The target was the bacterial sulfur carrier for synthesis of hydroxyethylthiazole phosphate.

Target sequence: MRQERDGMQVKLNGKLVKLDAVGTVAELLEQRNLRATLVAVEQNGTIVPRAEFDRRAIRDGDELEIVHFVGGG

Starting binder: SEEEEEEEEEEEGRERKEEVLKKFEEQKRKMRERIDKVKGSEKEKLEAYYDDLEEIIEEIKLARVLKELEIFADMFEWVARKLERKLDKAEQ

Co-folded model of the target and the binder:
Amino acid sequence: MRQERDGMQVKLNGKLVKLDAVGTVAELLEQRNLRATLVAVEQNGTIVPRAEFDRRAIRDGDELEIVHFVGGG
Amino acid sequence: SEEEEEEEEEEEGRERKEEVLKKFEEQKRKMRERIDKVKGSEKEKLEAYYDDLEEIIEEIKLARVLKELEIFADMFEWVARKLERKLDKAEQ
């Protein structure tokens, strides 16, 4: 029970997930092996400008949408 | 020849980049005008989308190959659609 509260839980792309040792959007992307330049992120219904990824805090209960762009080819 | 293929790819990339930038800069300009007319606290949220579009434009300018250009063009379109929807709501 207490271990369930050691990490944070967020709604990532519609799915409830538990995040370990993540404080910022940039850290989440790195942990997921996503290049920051190739993604767009919305947090709680508002875009996170990519210039803010490294300082934008993620909090328990956040709703995050992350889109990875791979191009037409 | 490799030299001819390389020159043709560079020309295609440059032409595509110019086309994309012309389209997106005009789109961005129109959105700037609409954002400037918005009053109140919702303007800050709109500015966040616009700021990201500006960053994406810079990535498009720096793209070295067609694939990179296509990635950032798709990204621009996605962010622009989100901004458009929020502008529509803010103007109600």

Every structure and every change in binding here was computed, not measured at the bench.

The first candidate was Lys67→Leu/Met75→Trp/Val79→Met. In the starting binder, our initial baseline, Lys67 hydrogen-bonded to the backbone of target Val70, Met75 lay against target Leu38, Val39 and Phe69, and Val79 met target Ile47. It seemed that these swaps left predicted affinity far lower. No reliable binding arrangement emerged, perhaps because the larger side chains at 75 and 79 crowded the interface.

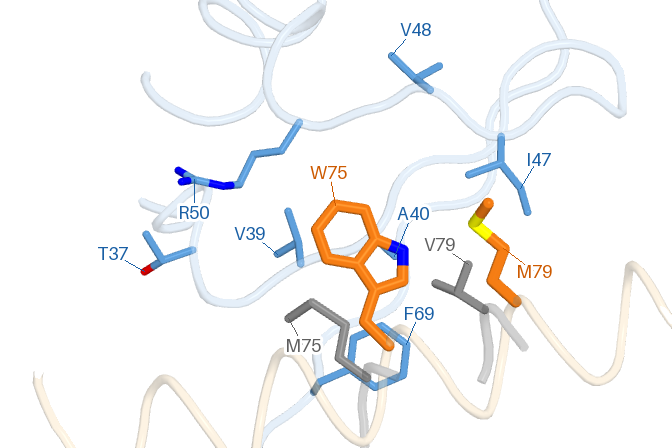
Met75→Trp/Val79→Met near target Val39, Ile47 and Phe69, with old side chains gray, new ones orange and target residues blue. Throughout, dashed lines are the polar contacts of just the one model drawn; a bond that most other predictions lack is treated as absent in the text.

Next came Glu55→Val/Phe72→Met/Asp74→Phe, replacing residues that rested on target Arg50, Thr37 and Phe69, respectively. After these swaps, the binder was predicted to bind much more loosely. Its placement was too uncertain to show which swap was responsible.

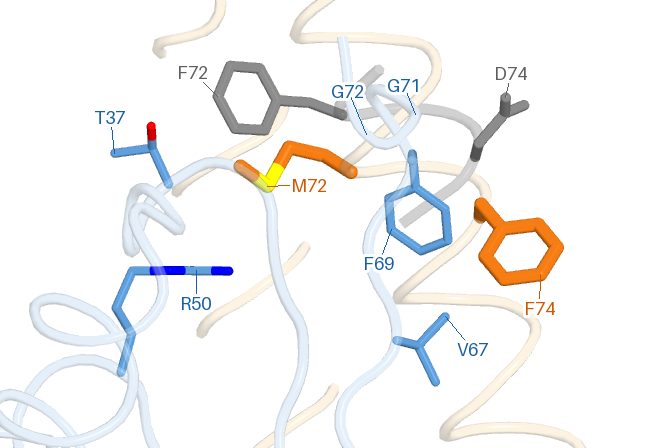
Phe72→Met/Asp74→Phe with target Thr37, Val67 and Phe69.

In Asp52→Pro/Glu55→Gly/Ile56→Ala, the old aspartate contacted target Ile47 and Pro49 and held target Arg50 by a salt bridge and a backbone hydrogen bond. Binder Glu55 leaned on that arginine, and Ile56 grazed it. When these swaps entered the baseline, modelled binding declined sharply. Of the new residues, only Pro52 kept a contact, with target Ile47. Proline and glycine probably unsettled the helix.

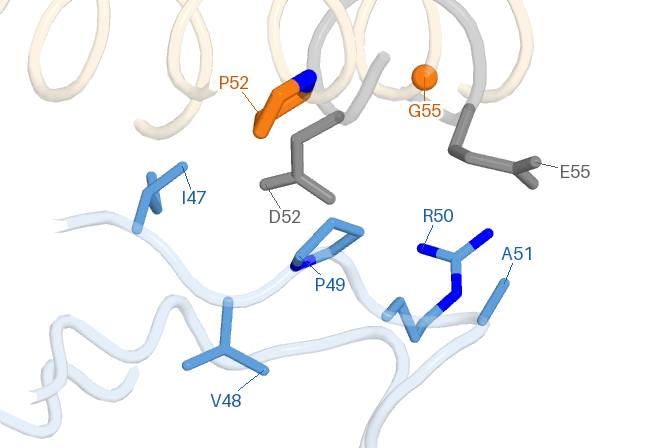
Asp52→Pro/Glu55→Gly beside target Ile47, Pro49 and Arg50.

Asp74→Asn/Lys82→Arg changed an aspartate lying against target Phe69 and a lysine salt-bridged to target Glu42 and Glu65. The pair appeared to leave predicted affinity higher, and this became the baseline. Asn74 only brushed target Phe69, while Arg82 bridged to target Glu42 alone, so the contacts did not explain the gain.

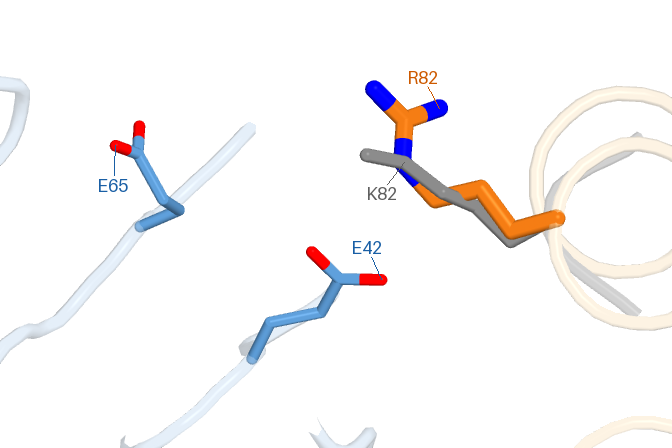
Lys82→Arg with target Glu42 and Glu65.

The next candidate was Ile56→Phe/Lys86→Glu. The isoleucine had skimmed target Arg50, and the lysine had hydrogen-bonded to the backbone of target Gly45. Afterward, the binder was expected to bind far more weakly. Phe56 settled against target Arg50, but Glu86 made no lasting contact, and binder Tyr49 lost hydrogen bonds to target Glu42 and Ile47. Glutamate cannot donate lysine's hydrogen bond, and the added ring may have shifted its helix.

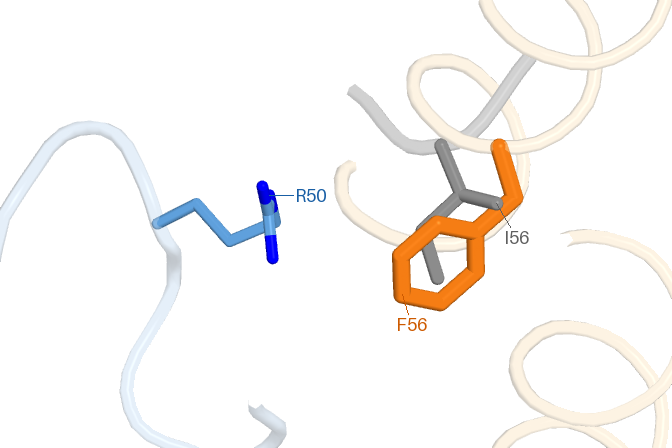
Ile56→Phe beside target Arg50.

Lys45→Asp/Lys67→Glu/Asn74→Ser replaced a residue resting on target Thr46 and two that, in this baseline, just reached target Gly71 and Phe69. With these swaps introduced, computed binding declined. Yet Asp45 hydrogen-bonded to target Thr46, and the other two made fuller contact. Possibly the extra negative charge was unwelcome on a target face bearing glutamates.

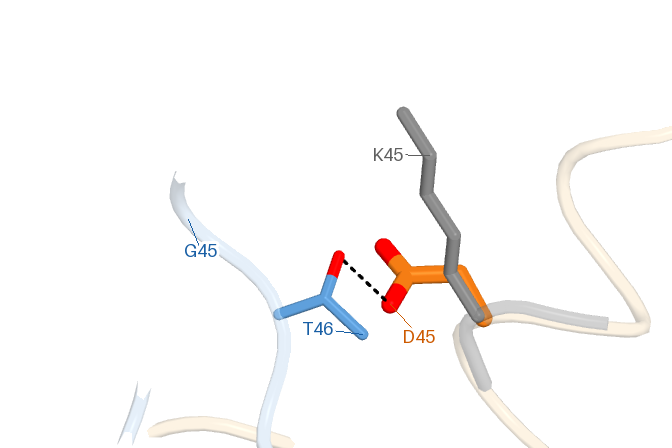
Lys45→Asp with target Gly45 and Thr46.

Then came Met75→Trp/Trp78→Ile. The methionine touched target Leu38 and Phe69, and the tryptophan spanned target Ala40, Glu42, Val67 and Phe69. The swaps seemed to leave predicted affinity much lower. The complex could not be modelled with confidence. Isoleucine may have covered too little of this mostly nonpolar patch, or tryptophan may have been too bulky at 75.

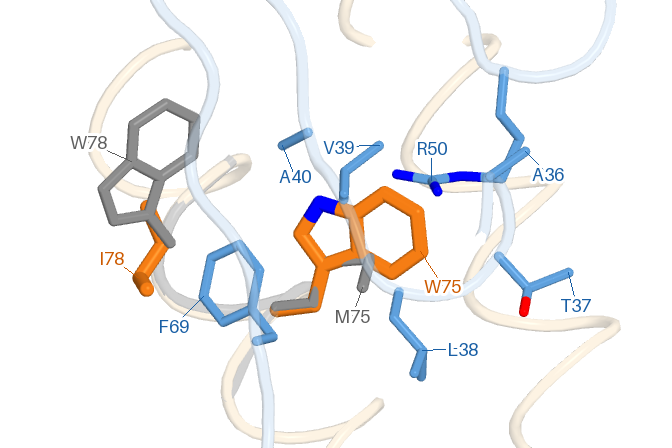
Met75→Trp/Trp78→Ile laid onto the baseline's pose, with target Leu38, Val39, Ala40 and Phe69.

In Lys45→Arg/Ile71→Leu, the lysine had contacted target Thr46, and the isoleucine target Phe69 and Val70. After the swaps, the binder was predicted to hold more loosely. Those contacts survived, and Leu71 also reached target Leu38 and Gly71, leaving the decline unexplained.

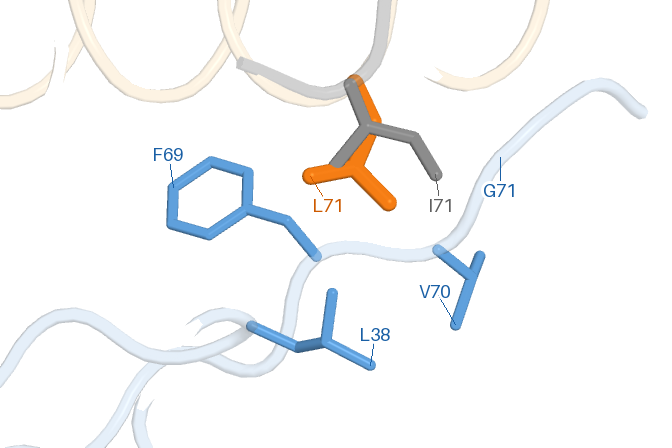
Ile71→Leu among target Leu38, Phe69, Val70 and Gly71.

Lys45→Ser/Asn74→Gly/Lys86→Arg altered the residues that met target Thr46, grazed target Phe69 and bonded to the backbone of target Gly45. When they went into the baseline, modelled binding fell. Arg86 kept the hydrogen bond, while Ser45 and Gly74 made only faint contact. Serine and glycine both favor helices poorly, which may have contributed.

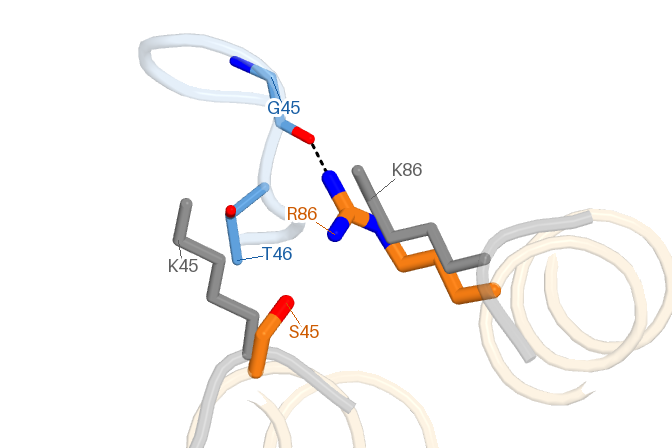
Lys45→Ser/Lys86→Arg near target Gly45 and Thr46.

The following candidate was Tyr49→Phe/Asp52→Val/Arg82→Tyr. Binder Tyr49 lay on target Thr46 and Ile47 and hydrogen-bonded to target Glu42 and the backbone of target Gly45 and Ile47. The aspartate and arginine formed salt bridges with target Arg50 and Glu42, respectively. It seemed that the swaps left predicted affinity far lower. All three new residues touched the target, but without those polar bonds, whose combined loss probably mattered.

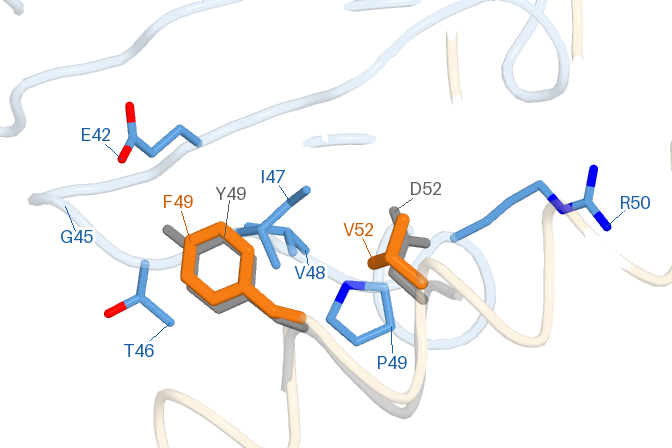
Tyr49→Phe/Asp52→Val with target Glu42, Ile47, Pro49 and Arg50.

Ala48→Gly removed just a methyl group, which had sat against target Pro49. After the swap, the binder was expected to bind more loosely. Gly48 scarcely reached target Ile47 and Pro49, so the likely costs were less nonpolar contact and a more flexible helix.

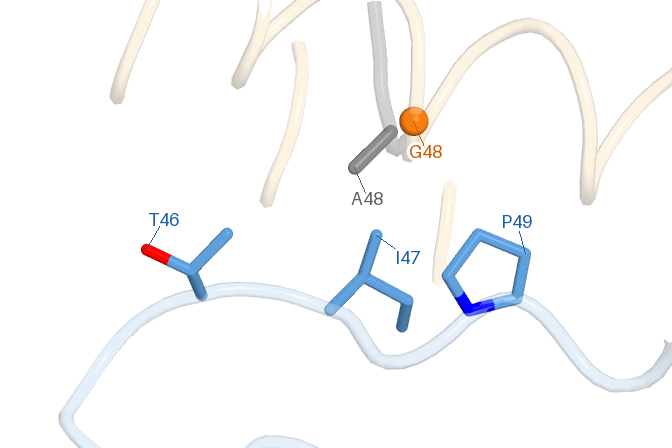
Ala48→Gly beside target Thr46, Ile47 and Pro49.

Asp52→Phe replaced the aspartate that touched target Ile47 and Pro49 and paired with target Arg50. When it was introduced, modelled binding improved, giving a new baseline. Phe52 lay against target Ala40, Ile47 and Arg50, while binder Glu55 and Glu59 took over salt-bridging that arginine. The ring probably covered nonpolar surface while its neighbors satisfied the charge.

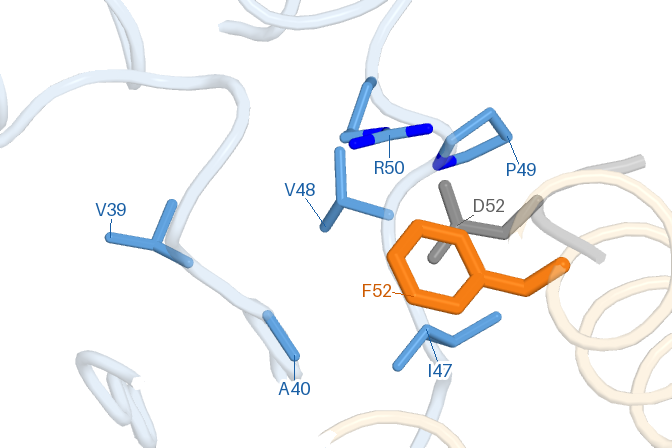
Asp52→Phe with target Ala40, Ile47 and Arg50.

In Ala48→Leu/Ile56→Val/Ile71→Thr, the alanine now grazed target Ile47, binder Ile56 had no steady partner, and Ile71 contacted target Leu38, Phe69 and Val70. The swaps appeared to leave predicted affinity higher, and all were carried forward. Thr71 hydrogen-bonded to the backbone of target Gly71, while Leu48 and Val56 made only light contact. Binder Phe72 and Val79 also came to rest on target Leu38 and Ile47, suggesting a better overall fit.

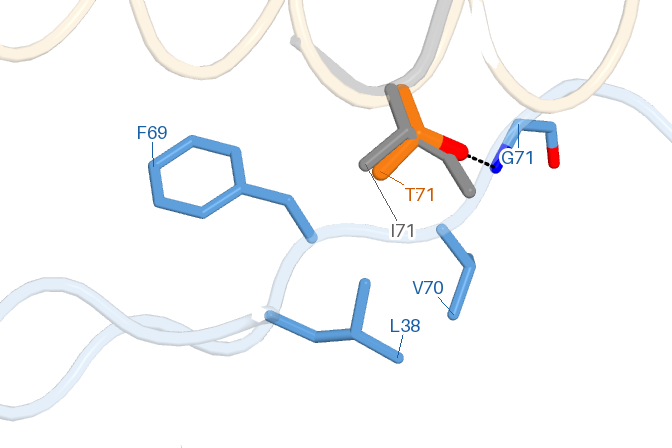
Ile71→Thr with target Phe69, Val70 and Gly71.

Leu48→Glu/Glu55→Ser/Lys86→Ala changed a leucine skimming target Thr46, Ile47 and Pro49, a glutamate paired with target Arg50, and the lysine bonded to target Gly45. Afterward, the binder was expected to bind much more loosely. Glu48 formed a salt bridge with target Arg56 but sat near target Glu52. The bonds from binder positions 55 and 86 vanished, as did those from Tyr49 to the target backbone. These losses and the charge repulsion likely outweighed the new bridge.

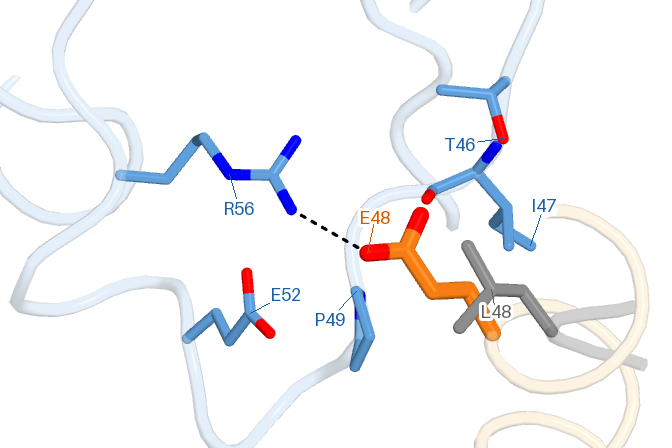
Leu48→Glu near target Pro49, Glu52 and Arg56.

Glu59→Asp shortened a side chain salt-bridged to target Arg50. With it introduced, computed binding held about steady, and the baseline stayed. Asp59 kept the bridge, suggesting that either length would serve.

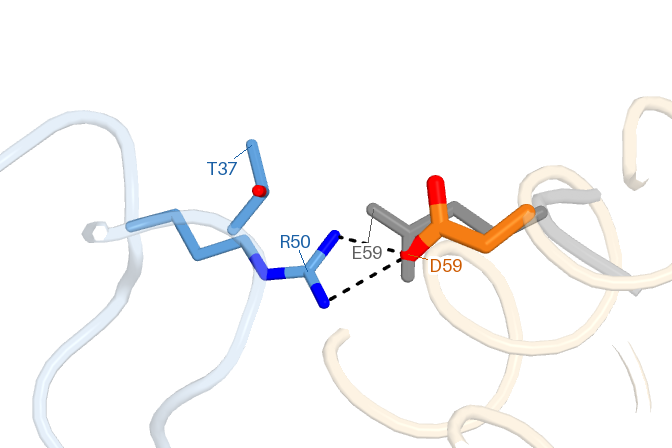
Glu59→Asp with target Thr37 and Arg50.

In Val56→Ile/Lys67→Glu/Thr71→Ile, the valine had brushed target Arg50, the lysine had rested on target Gly71, and the threonine had bonded to that glycine's backbone. The swaps seemed to leave predicted affinity about where it was, and were not kept. Ile71 touched target Phe69, Val70 and Gly71 without the hydrogen bond, while Ile56 and Glu67 made little or no contact. That bond was apparently dispensable in this combination.

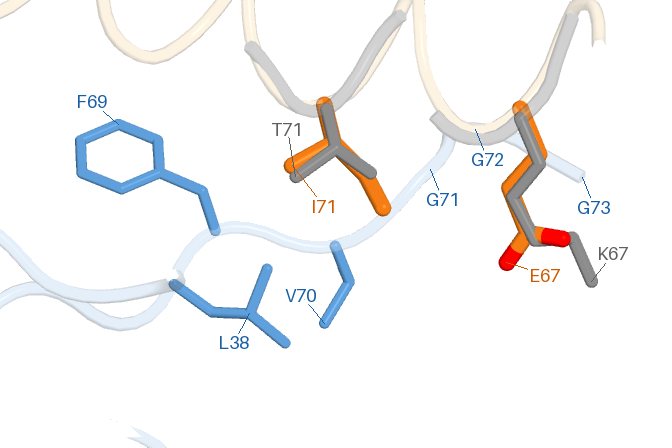
Lys67→Glu/Thr71→Ile near target Phe69, Val70 and Gly71.

Tyr49→Trp/Arg82→Ala replaced the tyrosine hydrogen-bonded to target Glu42, Gly45 and Ile47, and an arginine that by now bridged target Glu42 and Glu65. After these swaps, the binder was predicted to bind far more weakly. Trp49 covered the same patch without hydrogen bonds, and Ala82 lost contact. Although binder Lys86 paired with target Glu42, it probably could not replace that polar network.

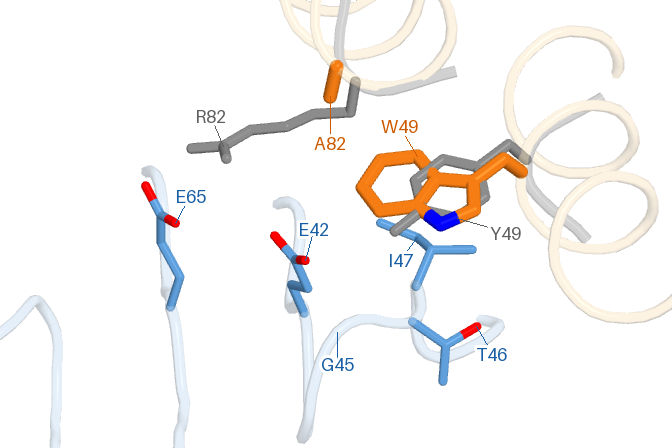
Tyr49→Trp/Arg82→Ala with target Glu42, Gly45, Ile47 and Glu65.

The best design overall, predicted to bind far better than the start, carried Ala48→Leu/Asp52→Phe/Ile56→Val/Ile71→Thr/Asp74→Asn/Lys82→Arg.

Final sequence: SEEEEEEEEEEEGRERKEEVLKKFEEQKRKMRERIDKVKGSEKEKLELYYDFLEEVIEEIKLARVLKELETFANMFEWVARRLERKLDKAEQ

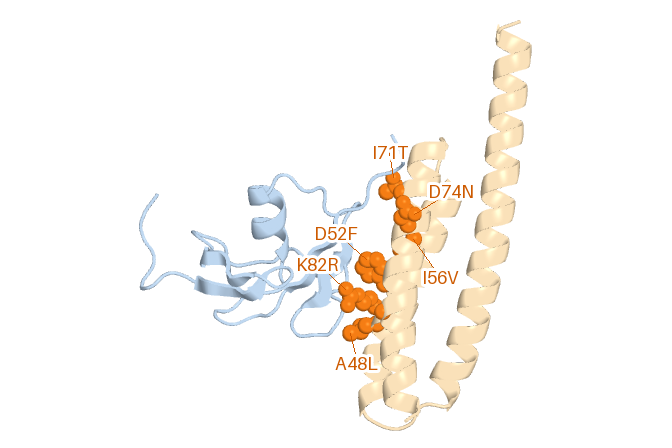
The final complex, with the target pale blue, the binder pale orange and side chains that differ from the start as orange spheres.

So what did this target want? The predictions favored nonpolar coverage: binder Phe52 over target Ala40 and Ile47, with binder Met75 and Trp78 across the patch around target Phe69, flanked by binder Phe72 and Val79. They also favored matching polar groups on the binder: Tyr49 bonding to target Glu42 and nearby backbone, Arg82 facing target Glu42 and Glu65, a hydrogen-bond donor at 86 for target Gly45, and acids at 55 and 59 for target Arg50. Binder position 71 accepted threonine or isoleucine.

The predictions went against glycine or proline in the binder's contacting helices, tryptophan at 75, and replacing Tyr49 or Trp78. Most of that evidence came from combined swaps, so the clearest single lessons were to favor phenylalanine at binder position 52 and avoid glycine at 48.